# Mutating a minibinder against a Bradyrhizobium protein

The target is a polymerase nucleotidyl transferase domain-containing protein from unclassified Bradyrhizobium.

Target sequence: MPESCLNEYHLQFLQLLIRRGARFLVIGGQARAVHEGVSTRDLDIWVDVAAGSRPALEGALISWTTKYPVHSAADFSPPLPLRPGVQIKFPDADVYFLGADGEPKEIGPADCIDILTSIGPADFAAHYDRADWREIAGLRLPFLARGDLDAISPPKSTP

Starting binder sequence: MEEKMKELEEKLKQQKEIEPDAWEVNPETGSVILKNPSDEIFEKLVKFLKENGYFDIKIRLLR

The predicted pose of the binder on its target:
Amino acid sequence: MPESCLNEYHLQFLQLLIRRGARFLVIGGQARAVHEGVSTRDLDIWVDVAAGSRPALEGALISWTTKYPVHSAADFSPPLPLRPGVQIKFPDADVYFLGADGEPKEIGPADCIDILTSIGPADFAAHYDRADWREIAGLRLPFLARGDLDAISPPKSTP
Amino acid sequence: MEEKMKELEEKLKQQKEIEPDAWEVNPETGSVILKNPSDEIFEKLVKFLKENGYFDIKIRLLR
Repeated sequence: MPESCLNEYHLQFLQLLIRRGARFLVIGGQARAVHEGVSTRDLDIWVDVAAGSRPALEGALISWTTKYPVHSAADFSPPLPLRPGVQIKFPDADVYFLGADGEPKEIGPADCIDILTSIGPADFAAHYDRADWREIAGLRLPFLARGDLDAISPPKSTP
Repeated sequence: MEEKMKELEEKLKQQKEIEPDAWEVNPETGSVILKNPSDEIFEKLVKFLKENGYFDIKIRLLR
């Protein structure tokens, strides 16, 4: 099985979603990577914003944004705007890593987390029910099924 | 990491090159946060970290 391209920043966020009981699907490049072994840097996720699932997601986002303050979000105060058609990106700030070589290296936006509350008219529950569950770094993570990769894609970024 | 970041925070409080209201340390994430920094402030932080031997940390620039 191909290995994932998820980094520590991605894994911390996904672990938080799991611990809060939020439902999500790993999509886009990371889903293609675990099925096909291609390289990718961003994490794209499709999150469940149905009424029964929304409180867990809201709790996770509030916890995350308390730990990593958002700069550009006008309003991450409850109630969060967790409705279809919303896209949230983390980090919303420039982040640098100062490694042992002493040269700061920017680790975004190519290492960002893109959160999508809907993908066109697609039914989250149907795709979640057929998710390909993988164990990555001790976490059980639901990846978009291989057969869904072409139909379920995150919106392209302008360029 | 958390003990390292708390030590770093204390040393940042003692230096005068970067004003206290320009930064914040988050020990849980291993991050130093700079609030709307100039390039000069960013370079001063990097120099401070290198001179004091603080590596493997994140620097976040809030704009």

All structures and binding outcomes here are model predictions, not measurements.

## 1. E28K+F42I+L62F

Is E28K+F42I+L62F predicted to bind more tightly than the incumbent, the best design so far, which here is the starting binder?

No, less tightly, and the mutant cannot be placed reliably. In the incumbent, helical Phe42 rests against the target's Tyr96 and Pro104, while Leu62 only grazes target Ala93 and Glu28 makes no lasting contact. Losing the aromatic ring is a plausible cause, but the three mutations cannot be separated.

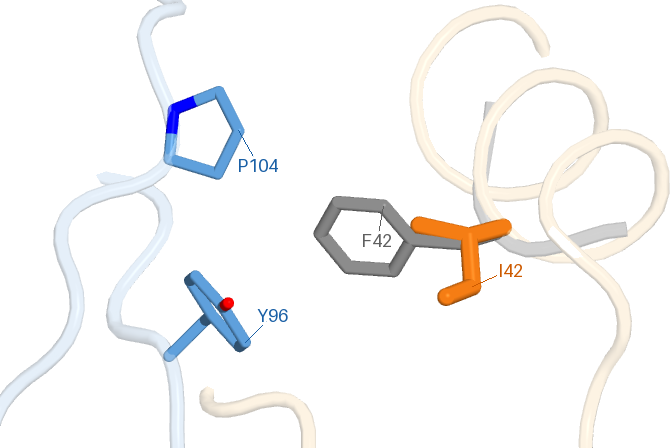
F42I on the incumbent's pose near target Tyr96 and Pro104, with the old side chain gray, the new one orange and target residues blue. Only one of the repeated predictions is pictured each time, with dashes for its possible hydrogen bonds; some don't hold up in repeat predictions, and the text doesn't count them.

## 2. E28D+I57T+R63V

Is predicted binding lost with E28D+I57T+R63V?

Yes, it declines, and no dependable pose emerges. The binder's Ile57, in its third strand, makes a backbone hydrogen bond with target Leu98, and its Arg63 forms a salt bridge with target Asp94. Threonine could keep the backbone bond, but valine cannot pair with a charge. The shortened residue 28 has no steady contact to lose.

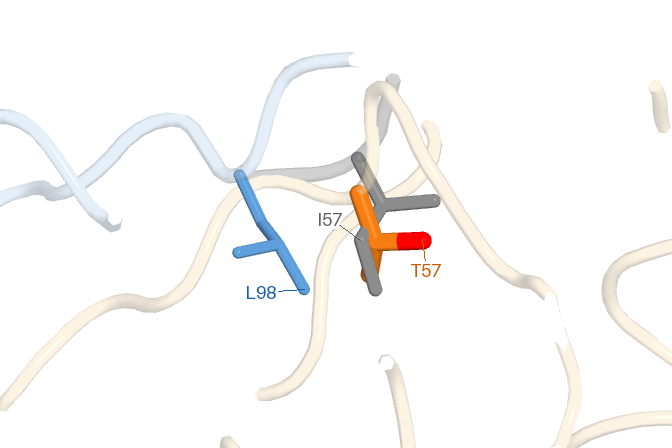
I57T on the incumbent's pose, beside target Leu98.

## 3. Y54D+I57Q+L62R

Should Y54D+I57Q+L62R be considered a predicted gain-of-binding mutant?

No, it loses binding in the model, and its placement is uncertain. The binder's Tyr54 and Leu62 only brush the target, and Ile57 bonds through its backbone. All three become charged or strongly polar, which may undermine the hydrophobic support for the binder's third strand.

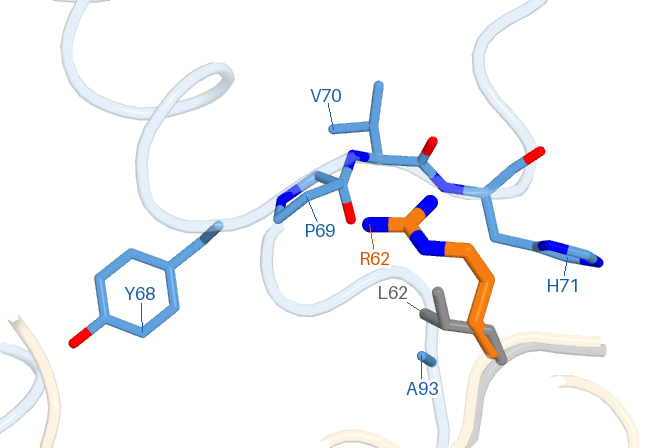
L62R on the incumbent's pose, near target Tyr68, Pro69, Val70, His71 and Ala93.

## 4. L49A+D56T+R63H

I'm tempted to drop L49A+D56T+R63H from the panel. Would that mean missing a better predicted binder?

No, drop it; computed binding declines and the pose is unresolved. The incumbent's Leu49 reaches from its second helix to target Leu98, and Asp56 lies against target Phe97 while bonding to the Leu98 backbone. Alanine offers less hydrophobic surface, and histidine at binder position 63 is a poor partner for target Asp94. Any of the three mutations could contribute.

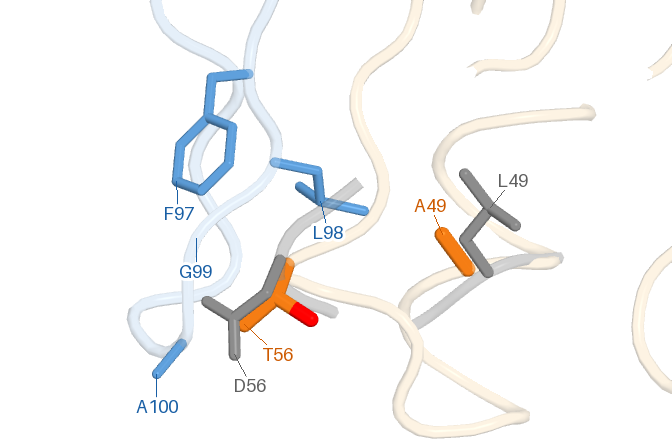
D56T and L49A on the incumbent's pose, near target Phe97, Leu98, Gly99 and Ala100.

## 5. P20K

Does P20K make the binder less effective in the model?

No, it is about equally effective, so the incumbent stays. Neither proline nor lysine in this binder loop holds a contact with the target. Elsewhere, the binder's Arg60 loses its hydrogen bond to the backbone of target Pro69, apparently at little cost.

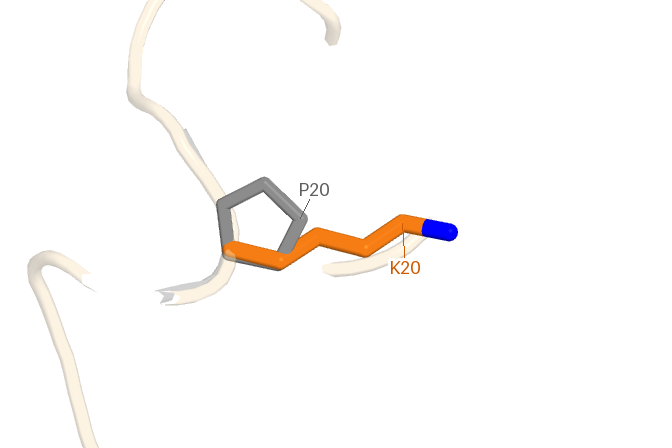
P20K with the old binder laid onto the new pose, and no target residue near enough to draw.

## 6. F55E+I57Q+R63E

Does F55E+I57Q+R63E cost us any predicted binding?

Yes, it does, and the model finds no convincing arrangement. The binder's Phe55 covers the target loop at Gly99, Ala100 and Gly102, a nonpolar patch ill suited to glutamate. Glu63 would set one acid against another, target Asp94, and Gln57 makes the pairing strand more polar. Their separate effects are unknown.

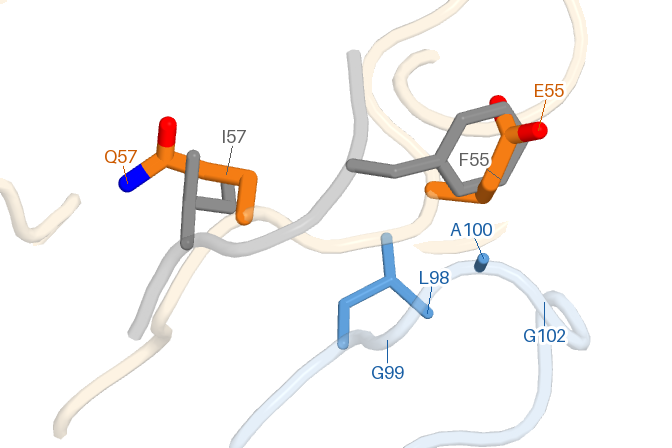
F55E and I57Q on the incumbent's pose, near target Leu98, Gly99, Ala100 and Gly102.

## 7. N36R

Does the N36R mutant bind more tightly than the incumbent in the model?

Yes, more tightly, and it becomes the incumbent. Neither asparagine nor arginine at this loop position keeps a contact with the target, so the effect is presumably indirect. The binder's Ile33 now meets target His71 and its Arg63 meets target Asp92, while the bond from its Arg60 to target Pro69 disappears.

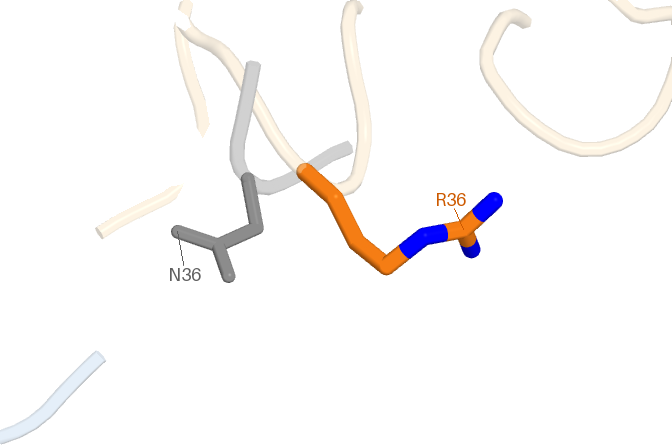
N36R with the old binder laid onto the new pose, and no target residue near enough to draw.

## 8. R63F

Is predicted binding lost with R63F?

Yes, it declines, leaving no trustworthy pose. In the incumbent, the terminal Arg63 lies against the target's Lys89, Asp92 and Ala93, hydrogen-bonds to the backbones of Pro91 and Asp92, and forms the salt bridge with Asp94. Phenylalanine has bulk but no charge or side-chain donors. This single mutation suggests that the acidic patch favors a long cation.

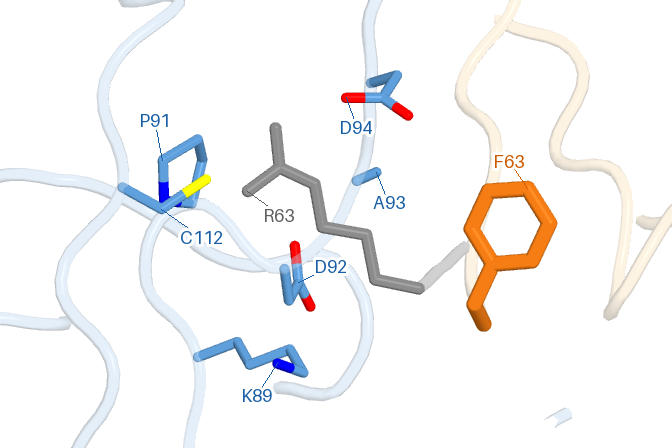
R63F on the incumbent's pose, near target Lys89, Pro91, Asp92, Ala93, Asp94 and Cys112.

## 9. F55L+L61W+R63E

Should F55L+L61W+R63E count as a gain-of-binding mutant in the predictions?

No, it loses a great deal of predicted binding and cannot be positioned with confidence. The binder's Leu61 bonds to the backbone of target Asp94 and nestles against target Tyr96, where tryptophan may be too large. Leu55 offers less surface to the target's glycine-rich loop than phenylalanine does, and Glu63 again reverses a well-matched charge. None can be singled out.

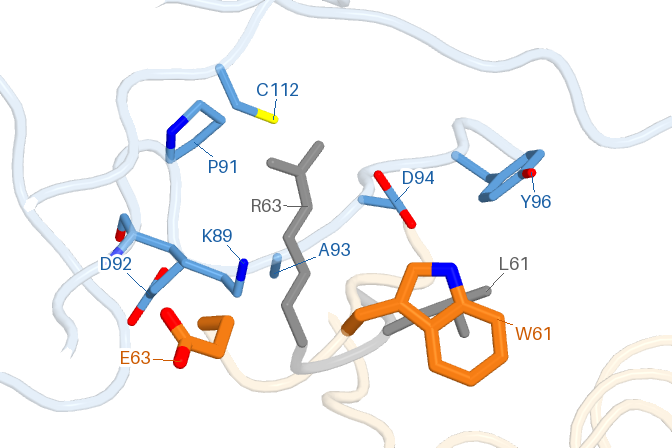
R63E and L61W on the incumbent's pose, near target Lys89, Pro91 to Asp94, Tyr96 and Cys112.

## 10. Y54I

Would leaving Y54I off the panel mean missing a better predicted binder?

No, leave it off; modelled binding declines. Tyrosine and isoleucine both just skim target Leu98. The losses lie elsewhere: the binder's Ile33 and Leu62 leave target His71, and its Arg63 no longer rests against target Asp92. The loop tyrosine may help set the binder's shape or orientation.

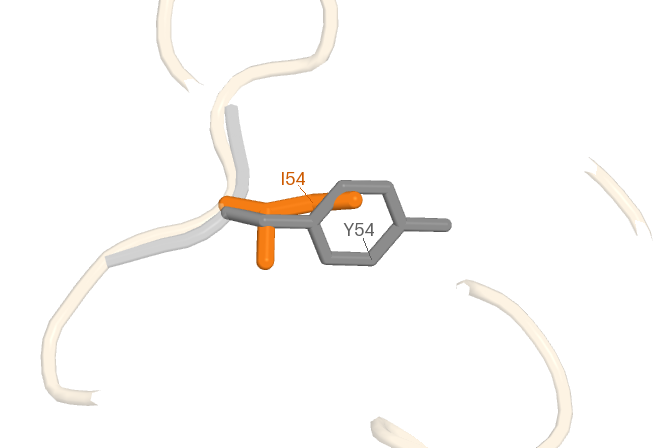
Y54I with the old binder laid onto the new pose, and no target residue near enough to draw.

## 11. S31N+L49G+D56N

Does S31N+L49G+D56N render the binder less effective in the model?

Yes, far less effective, with no reliable placement. Glycine removes the binder side chain that meets target Leu98 and also tends to destabilize helices. Asn56 could in principle keep aspartate's backbone bond to that leucine, and the binder's Ser31 has no steady contact. L49G is therefore a likely suspect, though it is not tested alone.

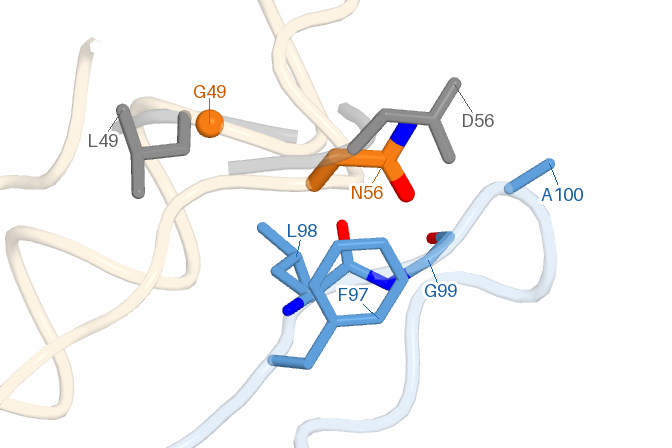
D56N and L49G on the incumbent's pose, near target Phe97, Leu98, Gly99 and Ala100.

## 12. S31P

Does S31P cost anything in computed binding?

Yes, a great deal, and the pose becomes uncertain. The binder's Ser31 has no lasting hold on the target, so contacts do not explain this. It sits in the second strand, where proline's constrained backbone and missing amide hydrogen could disrupt the binder's own sheet.

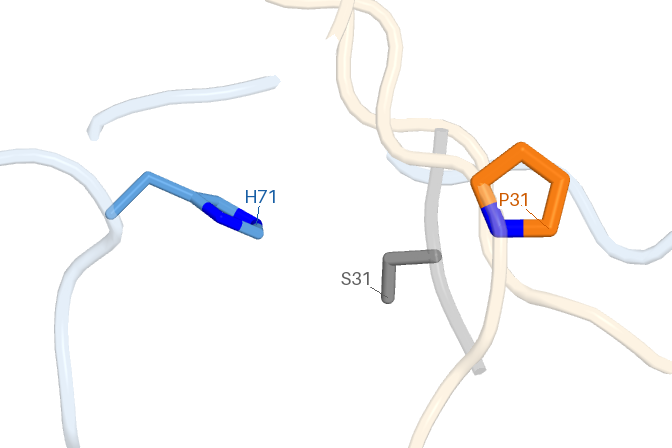
S31P on the incumbent's pose, near target His71.

## 13. Y54T

Is Y54T expected to bind more tightly than the incumbent?

No, far less tightly, and the model settles on no clear pose. The faint touch of the binder's Tyr54 on target Leu98 hardly accounts for this. Since isoleucine also costs predicted binding and the smaller, more polar threonine costs more, the ring probably supports the binder's structure beside the interface.

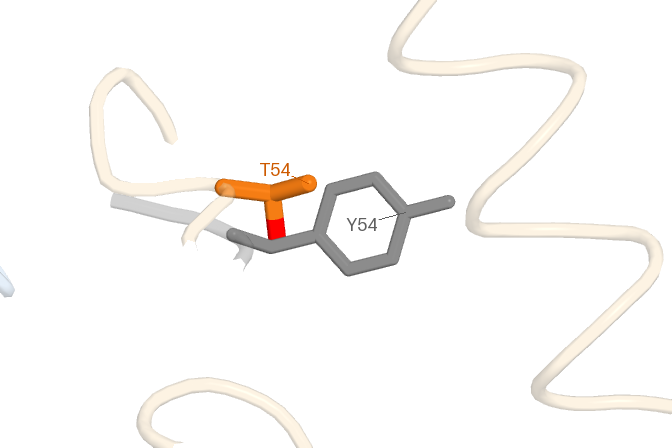
Y54T on the incumbent's pose, with no target residue near enough to draw.

## 14. T29V+D56S+K58L

Is predicted binding lost with T29V+D56S+K58L?

No, it rises greatly, and this mutant becomes the incumbent, retaining N36R. The binder's Lys58 only grazes the target's Val95 to Phe97, whereas Leu58 nestles among target Tyr9, Gln12, Trp64 and Phe97, a largely aromatic site suited to a nonpolar side chain. Val29 reaches target Ser63 and Trp64, where threonine has no steady contact. Ser56 keeps aspartate's contacts with target Phe97 and Leu98 and adds a hydrogen bond, involving backbone, with target Gln12.

The pose also shifts. The binder's Asn26 bonds to the backbone of target Ser63, and its Glu28 engages target Leu16 and Arg19. Binder Ile33 leaves target His71, and binder Arg63 no longer rests against target Asp92. New hydrophobic burial plausibly drives the gain, but the credit belongs to the three mutations together.

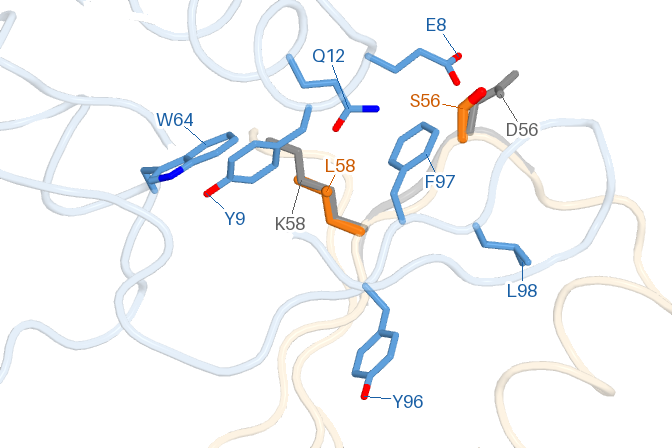
D56S and K58L with the old binder laid onto the new pose, near target Glu8, Tyr9, Gln12, Trp64, Tyr96, Phe97 and Leu98.

## 15. K50V+I57F+L61V

Should K50V+I57F+L61V be considered a predicted gain-of-binding mutant?

No, it loses binding in the model, although most contacts survive. The binder's Val50 still meets target Gly102, Phe57 keeps the backbone bond with target Leu98, and Leu58 adds a contact with target Val95. The shorter Val61 keeps its backbone bond and its contact with target Tyr96 but no longer lies against target Asp94. That small loss may matter, as may changes within the binder's fold.

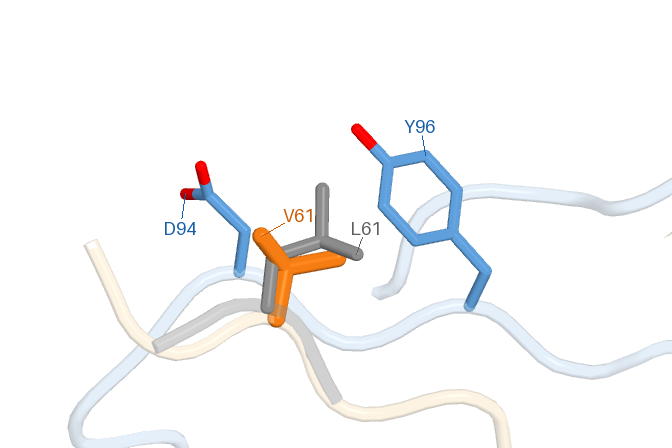
L61V beside target Asp94 and Tyr96.

## 16. I33Y

I'm tempted to drop I33Y. Would that mean missing a better predicted binder?

No, it is modelled to bind about the same, and the incumbent stays. In the binder's second strand, tyrosine settles against target Thr66, which isoleucine only brushes, and binder Val29 gains a contact with target Leu16. Extra contact does not necessarily improve a prediction.

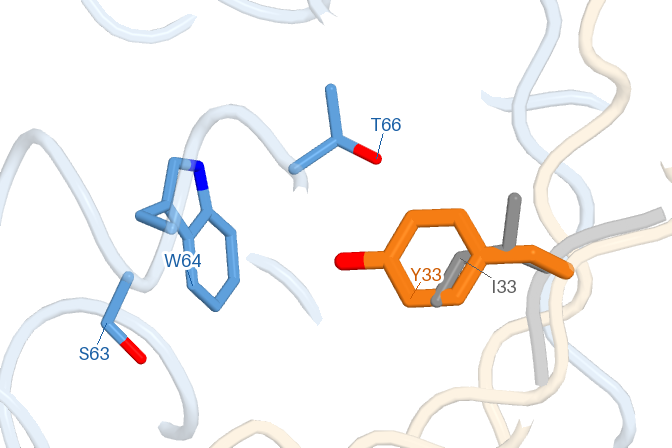
I33Y near target Ser63, Trp64 and Thr66.

## 17. E28Q+L49F+L61P

Does E28Q+L49F+L61P make the binder less effective in the predictions?

Yes, far less effective. The incumbent's Glu28 touches target Leu16, hydrogen-bonds with target Arg19 and Ser63, and forms a salt bridge with target Arg20. Neutral glutamine keeps only the Ser63 bond. Pro61, lacking an amide hydrogen, still touches target Asp94 but loses the backbone bond to it and the contact with target Tyr96. Phe49 still meets target Leu98, so the other two mutations are the likelier causes.

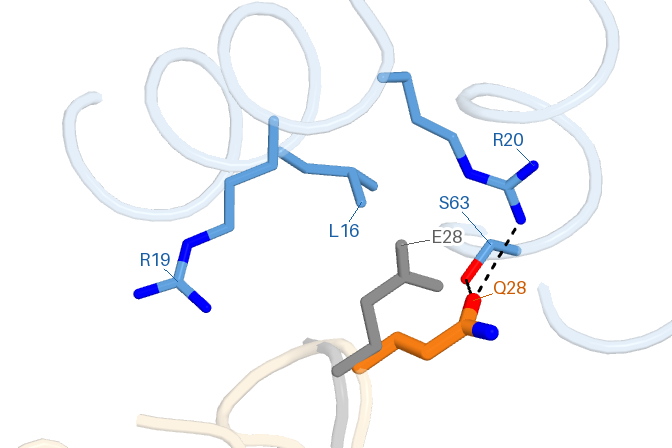
E28Q near target Leu16, Arg19, Arg20 and Ser63.

## What the predictions favor

The best design carries T29V+N36R+D56S+K58L. It is predicted to bind far better than the starting binder, with a confidently modelled interface.

Final binder sequence: MEEKMKELEEKLKQQKEIEPDAWEVNPEVGSVILKRPSDEIFEKLVKFLKENGYFSILIRLLR

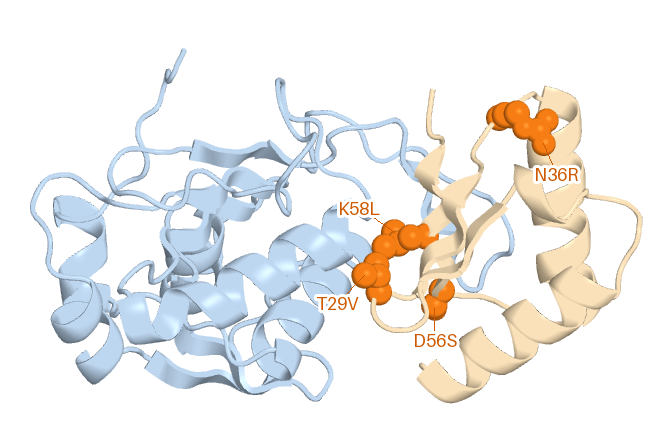
The final complex, with the target pale blue, the binder pale orange and the side chains that differ from the start as orange spheres.

The predictions favor a binder strand, residues 56 to 61, that pairs with the target's backbone at Asp94, Tyr96 and Leu98. Nonpolar side chains surround it. Binder Leu58 and Val29 flank target Trp64, with the small Ser56 near target Gln12. Binder Phe42, Val46, Leu49, Phe55 and Leu61 cover target Tyr96, Leu98, Pro104 and the glycine-rich loop. Much of the evidence for these comes from contacts and combined mutations.

At the edges, the models favor matched charges: binder Arg63 for target Asp94 and, in the final pose, binder Glu28 for target Arg20. They also favor the binder's Arg36 and Tyr54, probably for indirect reasons. They disfavor proline in the binder's strands, smaller residues at position 54 and replacing Arg63, as well as combinations that shrink Leu49 or put strongly polar side chains at positions 55 and 57.